The target is a ribonuclease P protein component from an Acidobacteriota bacterium.

Target sequence: MPSHRLPPLRRIRRRDEFQHVFDQGRRVHGRYFTLVAAPNGGPSDRLGIVASRKIGGAVTRNRAKRLIREMFRRYTDSSSHPRSSRADIVVIPRAGMTEVAFDELVKDFEGSLGRIVRSSIS

Starting nanobody, numbered sequentially along the chain: DVQLVESGGGSVQAGGSLRLSCAASGKTLSTYTMGWFRQAPGKEREGVAAGNWRRGITYYADSVKGRFTVSLDNAENTVYLQMNSLKPEDTALYYCAAHDVEGDFWLVEILYDYWGQGTQVTVSS

This is the structural model for those sequences.
């Protein structure tokens, strides 16, 4: 179902926006992902995905992106992470994550996001 | 996988020049984004220069722009960092690194998957 795409307002799209997150963002290393997040001053969290060919070919990279988009959508639809400001979040999948059970990925993803989001509250 | 070996480090007086080499085995460097990073004692590792020759783009940190040049020799599968007008603050352990991520990400350390062991550059006053 193509409706699982994130709307344009929920995606980091420009190179300079990615670069800003890399330059200014806080980093968390999860088991299956590395996350970098920076405040964006906007109305919603946004997702960027940076997948190396090291994790696999195009099919594997696209599957990784689909899984990450689904986890991000669930995260942003949940009331389990209240915050005063919104963030641009860049996700870097690690090799092998597409072979891991979805529930395990979700635990790692949400745990990592919780550490990065909660620790940035000041 | 690609294996990277740096060479060409050494000691030089301020104002001098050095050329570092990064030889690769396993895979052709021209399809990678290649970067040079450096770490001075007690400091975080920082990006210096990067290039992707398939795309014809090079990028430099402001602190070295105009003094350093990165280049590729396809025949030798080797990337060079020509360092001119060296300053004492350029003293550091220099690393060659590579990544294969789509997009224009130059000096973003976390994206680099392959690293050399480093070569020391010491610039005396």
């Amino acid at each position: 179902m193509p409706s699982h795409r994130l709307p344009p307002l929920r995606r980091i799209r420009r190179r300079d926006e990615f670069q800003h997150v890399f330059d200014q963002g806080r980093r968390v290393h999860g088991r299956y992902f590395t996350l970098v997040a920076a405040p964006n001053g906007g109305p919603s969290d946004r997702l960027g995905i940076v997948a190396s060919r090291k994790i696999g070919g195009a099919v594997t990279r696209n599957r990784a992106k689909r899984l990450i988009r689904e986890m991000f959508r669930r995260y942003t639809d949940s009331s389990s992470h209240p915050r005063s400001s919104r963030a641009d979040i860049v996700v870097i999948p690690r090799a092998g994550m597409t072979e891991v059970a979805f529930d395990e990925l979700v635990k790692d993803f949400e745990g990592s996001l919780g550490r990065i989001v909660r620790s940035s509250i000041s | 996988d690609v294996q990277l070996v740096e060479s060409g480090g050494g000691s030089v007086q301020a104002g001098g020049s050095l050329r570092l080499s990064c030889a690769a085995s396993g895979k052709t460097l021209s399809t990678y984004t290649m970067g040079w990073f450096r770490q001075a004692p007690g400091k975080e590792r920082e990006g210096v220069a990067a290039g992707n020759w398939r795309r014809g783009i090079t990028y430099y940190a402001d602190s070295v722009k105009g003094r350093f040049t990165v280049s590729l020799d396809n025949a030798e599968n080797t990337v060079y960092l020509q360092m001119n007008s060296l300053k004492p603050e350029d003293t550091a352990l220099y690393y060659c690194a590579a990544h294969d991520v789509e997009g224009d990400f130059w000096l973003v350390e976390i994206l680099y998957d392959y690293w050399g062991q480093g070569t020391q550059v010491t610039v005396s006053s």

All structures and binding outcomes described here are computed predictions, not measurements.

## Candidate 1

Taken together, V101->G/I110->H appear to strongly disfavor binding, and no reliable complex is predicted. In the starting binder's CDR3, V101 rests against target V50 and S52, while I110 lies among target F22, R27, H29, T34 and I92. Both mutations remove aliphatic surface, but their effects cannot be separated.

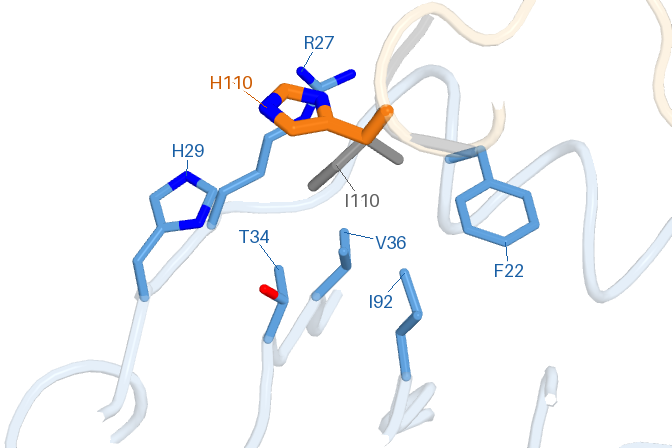
I110->H, overlaid on the earlier pose near target F22, R27 and I92, with the old side chain gray, the new one orange and target residues blue. The close-ups each come from a single predicted structure, whose polar contacts are dashed; a bond that most other predictions lack is treated as absent in the text.

## Candidate 2

Scored against the best design so far, still the starting sequence, Y114->F is predicted to bind far worse, with no dependable pose. Binder Y114, in CDR3, only grazes target K54. That contact does not explain why removing a hydroxyl costs so much.

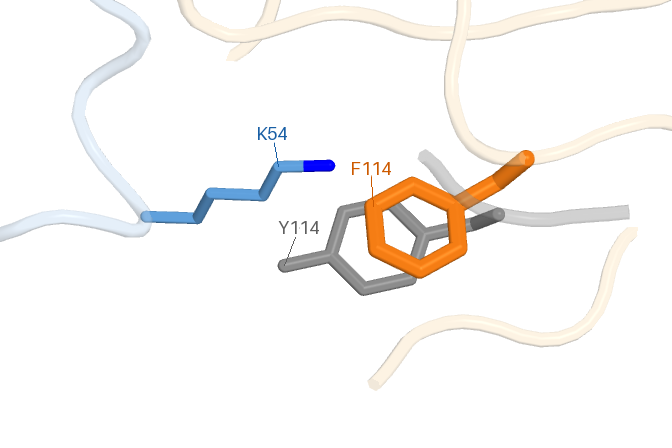
Y114->F beside target K54.

## Candidate 3

V101->I sharply lowers predicted affinity and leaves the binding mode unresolved. Isoleucine keeps valine's branched, nonpolar character but adds a carbon, so the space against target V50 and S52 may be closely sized to valine.

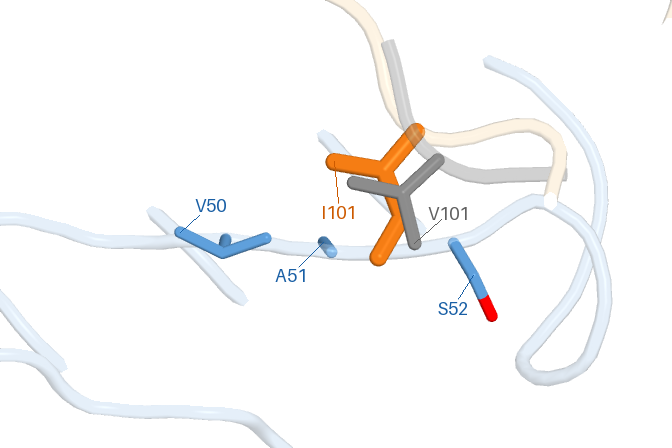
V101->I near target V50, A51 and S52.

## Candidate 4

On its own, I110->R appears to strongly disfavor binding, and the binder cannot be placed reliably. A long, positive side chain probably suits neither the nonpolar surface of target F22 and I92 nor the like charge of target R27.

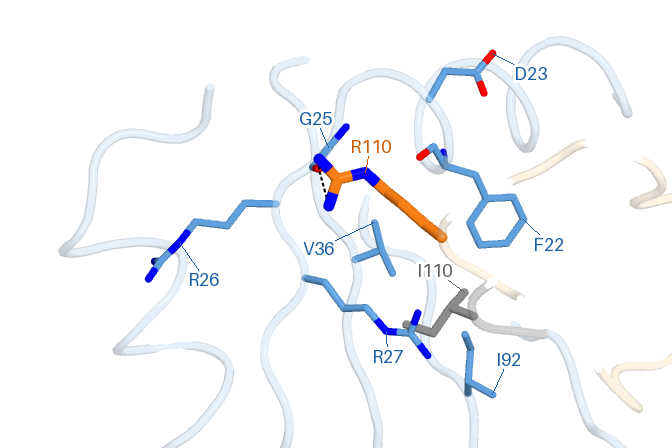
I110->R near target F22, R27, V36 and I92.

## Candidate 5

The D100->S variant is predicted to bind better than the starting design and is carried forward. In CDR3, D100 forms a salt bridge and a main-chain hydrogen bond with target R53. Serine gives up the charge but still lies against R53 and hydrogen-bonds to its backbone. Binder E102 also loses its salt bridge to target R61, and binder F105 and I110 lose contact with target V50 and H29, respectively. A small, neutral polar residue may simply fit better here.

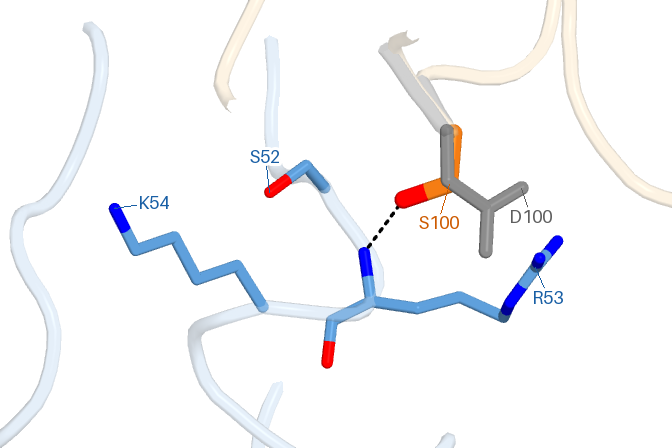
D100->S beside target S52, R53 and K54.

## Candidate 6

Y32->K/I110->W greatly reduces predicted affinity, and no credible pose emerges. The first mutation puts a positive charge in CDR1, where tyrosine brushes target R53. The second puts a bulky ring where isoleucine fits against target F22, R27, T34 and I92. Either could be responsible.

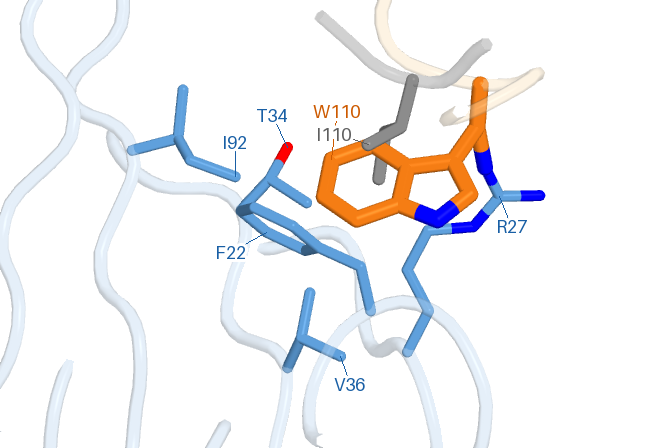
I110->W near target F22, R27, T34 and I92.

## Candidate 7

Taken alone, W106->H appears to favor binding, and it joins S100 in the best design so far. The CDR3 tryptophan has no consistent target contact, whereas H106 lies against Q19 on a target helix and forms a hydrogen bond with it involving the backbone. The smaller, more polar ring may let the loop settle there, although binder D104 and L111 lose contact with target R15 and V50, respectively.

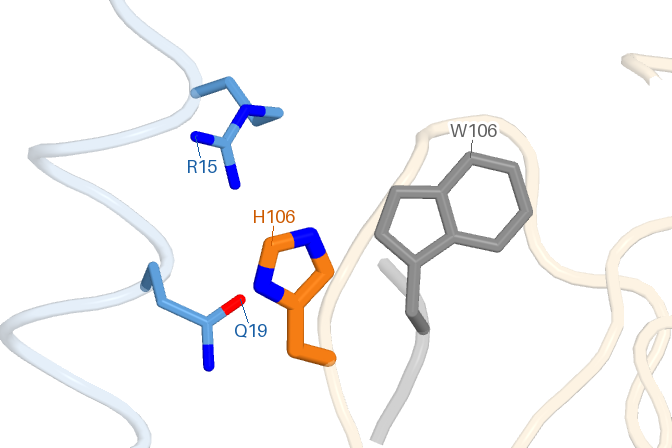
W106->H near target R15 and Q19.

## Candidate 8

Against the best design so far, the reversion S100->D is predicted to bind far worse. Aspartate keeps the contacts with target R53 and adds a hydrogen bond to target S52, while binder I110 and L111 pick up target T34 and V50, respectively. These gains do not explain the result. One possibility is that a carboxylate is costly to desolvate so close to the target backbone.

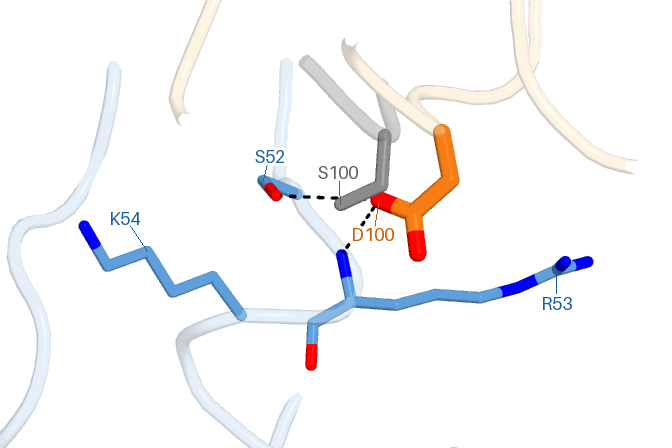
S100->D beside target S52, R53 and K54.

## Candidate 9

V108->I markedly lowers predicted affinity. In CDR3, valine rests on target F22, and isoleucine also reaches target Q19. Binder H106 loses its hold on Q19 and binder F105 leaves target R15, suggesting that the added carbon displaces its neighbors. Contacts regained by binder E102, D104 and L111 apparently do not compensate.

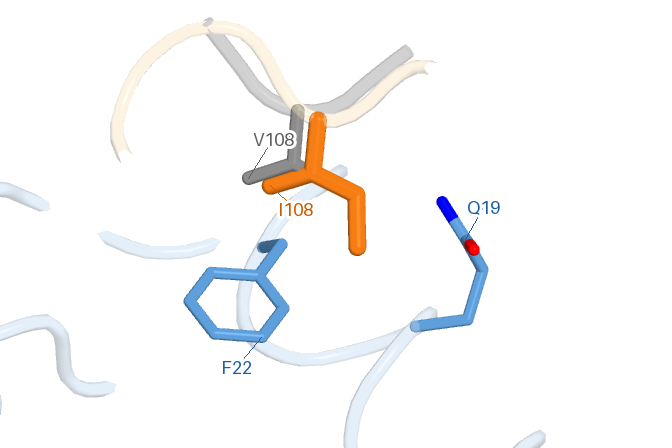
V108->I beside target Q19 and F22.

## Candidate 10

By itself, D113->R appears to strongly disfavor binding, with no trustworthy model of the complex. D113, in CDR3, hydrogen-bonds to target S52 and lies against target K54. Reversing its charge probably disrupts that bond and introduces repulsion from the lysine.

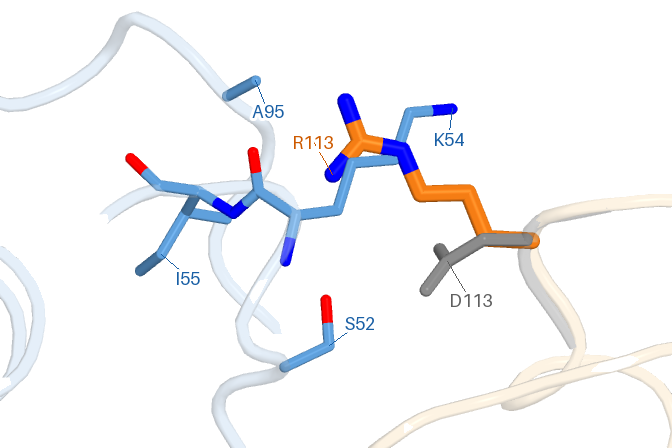
D113->R, overlaid on the earlier pose near target S52, K54, I55 and A95.

## Candidate 11

The Y114->L variant is predicted to bind far worse than the best design so far. Tyrosine now lies against target K54, whereas leucine makes no lasting target contact. Binder D104 and L111 regain target R15 and V50, respectively, without rescuing it. Since phenylalanine also fares poorly, both the ring and the hydroxyl may matter.

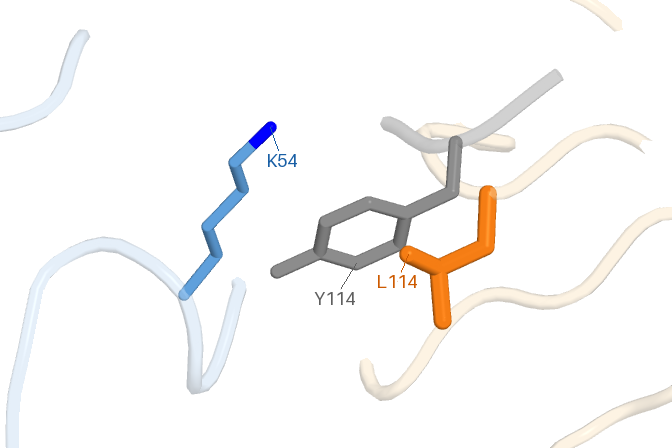
Y114->L beside target K54.

## Candidate 12

Y32->K, now alone, lowers predicted affinity. Lysine loses tyrosine's glancing contact with target R53, and binder T31 and S100 both lose hydrogen bonds to that arginine, which instead pairs with binder E102. The added positive charge may unsettle R53. The penalty is milder than in candidate 6, hinting that I110->W contributes there, although the backgrounds differ.

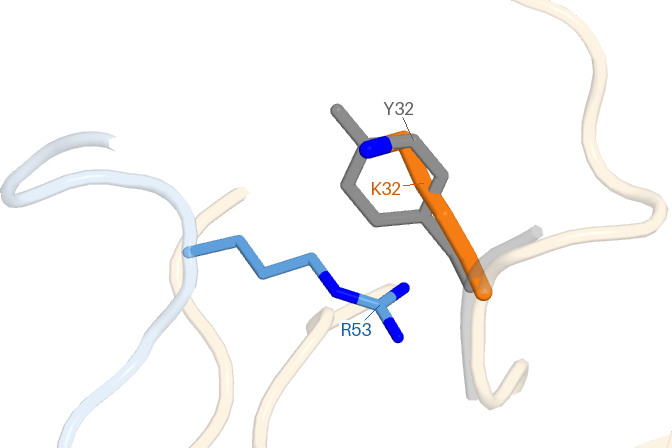
Y32->K near target R53.

## Candidate 13

In isolation, S100->F appears to strongly disfavor binding, and no well-defined pose is found. Phenylalanine has no side-chain hydrogen-bonding group and is probably too large for serine's place against target R53.

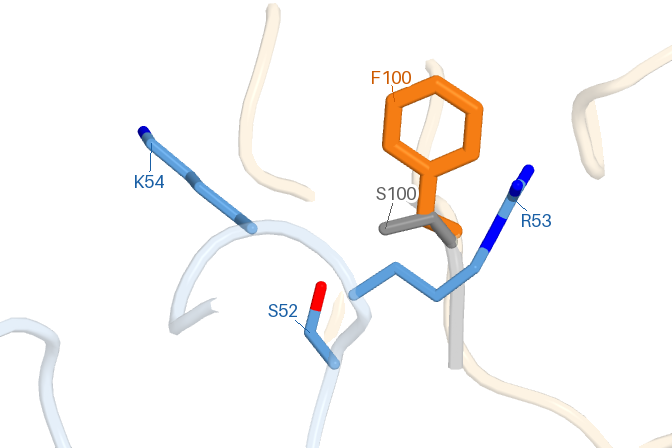
S100->F beside target S52, R53 and K54.

## Candidate 14

Compared with the best design so far, Y114->R is predicted to bind far worse, and its placement is uncertain. The mutation replaces the ring lying against target K54 with a like charge. Repulsion may contribute, but the poor showing of neutral replacements suggests a need for tyrosine itself.

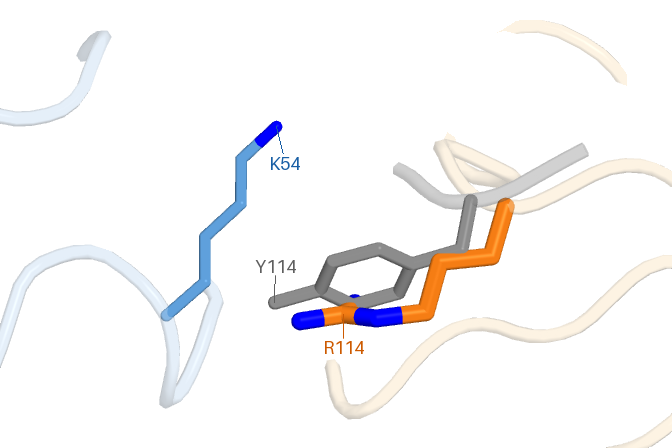
Y114->R beside target K54.

## Candidate 15

F105->Y raises predicted affinity and is retained. Both rings sit against R15, F18 and F22 of the target helix, and binder H106 loses its packing against target Q19 while keeping the hydrogen bond. No new contact accounts for the gain, though a hydroxyl may suit the polar edge of this aromatic patch.

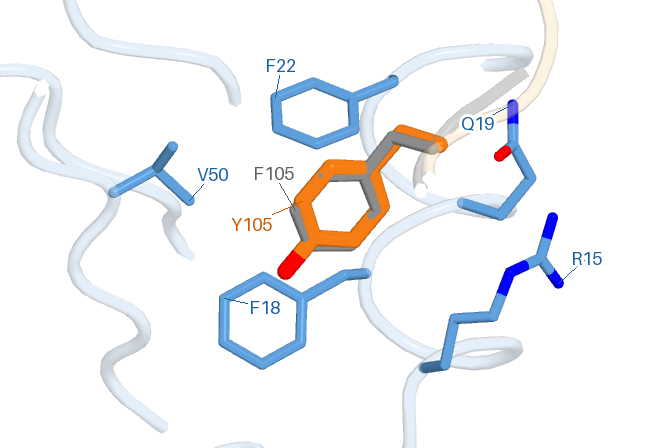
F105->Y near target R15, F18, F22 and V50.

## Candidate 16

Together, H99->N/D113->E appear to favor binding, and both are carried forward. Neither residue at CDR3 position 99 contacts the target consistently, and E113 keeps aspartate's interactions with target S52 and K54. The gains lie elsewhere: binder T31 adds a hydrogen bond to target R53, and binder E102 gains a main-chain hydrogen bond with target A51 and a salt bridge with target K65. The loop may have shifted favorably, but neither mutation can be credited alone.

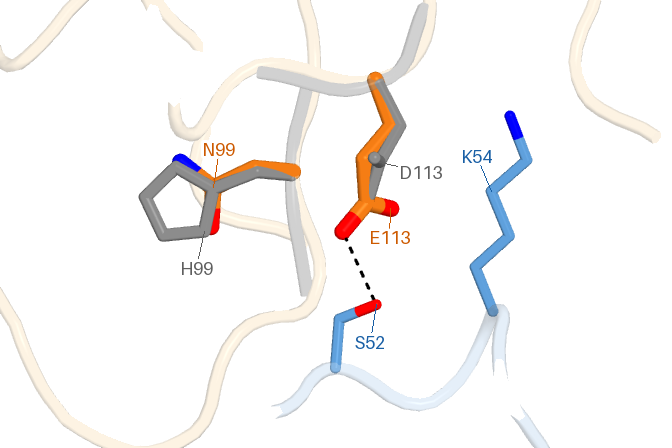
D113->E, made together with H99->N, near target S52 and K54.

## Candidate 17

The Y105->W variant is predicted to bind far worse than the best design so far. Tryptophan still meets target R15, F18 and F22 but loses target V50, which tyrosine reaches in this background. The fused ring is probably too bulky to seat as well as a single ring.

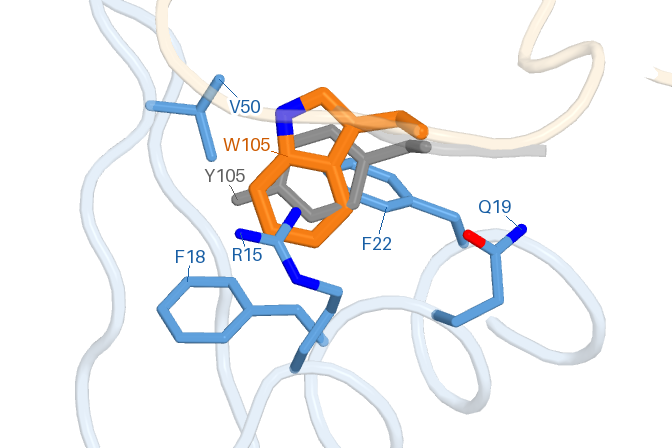
Y105->W near target R15, F18, F22 and V50.

## Final design and target preferences

The best design overall is candidate 16, which carries H99->N/D100->S/F105->Y/W106->H/D113->E. It is predicted to bind far better than the start, and its interface is modelled with confidence.

Final sequence: DVQLVESGGGSVQAGGSLRLSCAASGKTLSTYTMGWFRQAPGKEREGVAAGNWRRGITYYADSVKGRFTVSLDNAENTVYLQMNSLKPEDTALYYCAANSVEGDYHLVEILYEYWGQGTQVTVSS

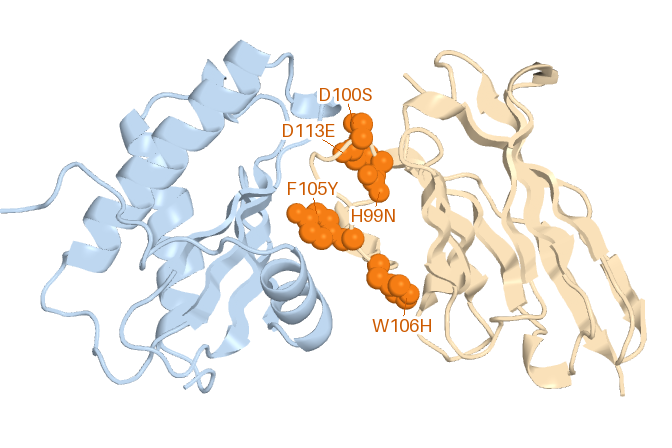
The final complex, with the target pale blue, the binder pale orange and side chains that differ from the start shown as orange spheres.

The predictions favor an interface carried mainly by CDR3, with closely sized side chains covering target F18, F22, V50 and I92. On the binder, this means tyrosine at 105, valine at 101 and 108, isoleucine at 110 and the unvaried leucine at 111. Histidine is preferred to tryptophan at 106, beside target Q19.

Along target S52, R53 and K54, the predictions favor a small, neutral serine at binder position 100, an acid at 113 (glutamate, tested only with N99), and tyrosine at 32 and 114. Binder T31 hydrogen-bonds to target R53, and binder E102 pairs with target R61 and K65, though neither position is varied.

The predictions disfavor added bulk at binder positions 100, 101, 105 and 108, and positive charge at 32, 110, 113 and 114. Although this target surface is basic, an acid does not suit every site: at position 100, serine is preferred even to an aspartate that can form a salt bridge.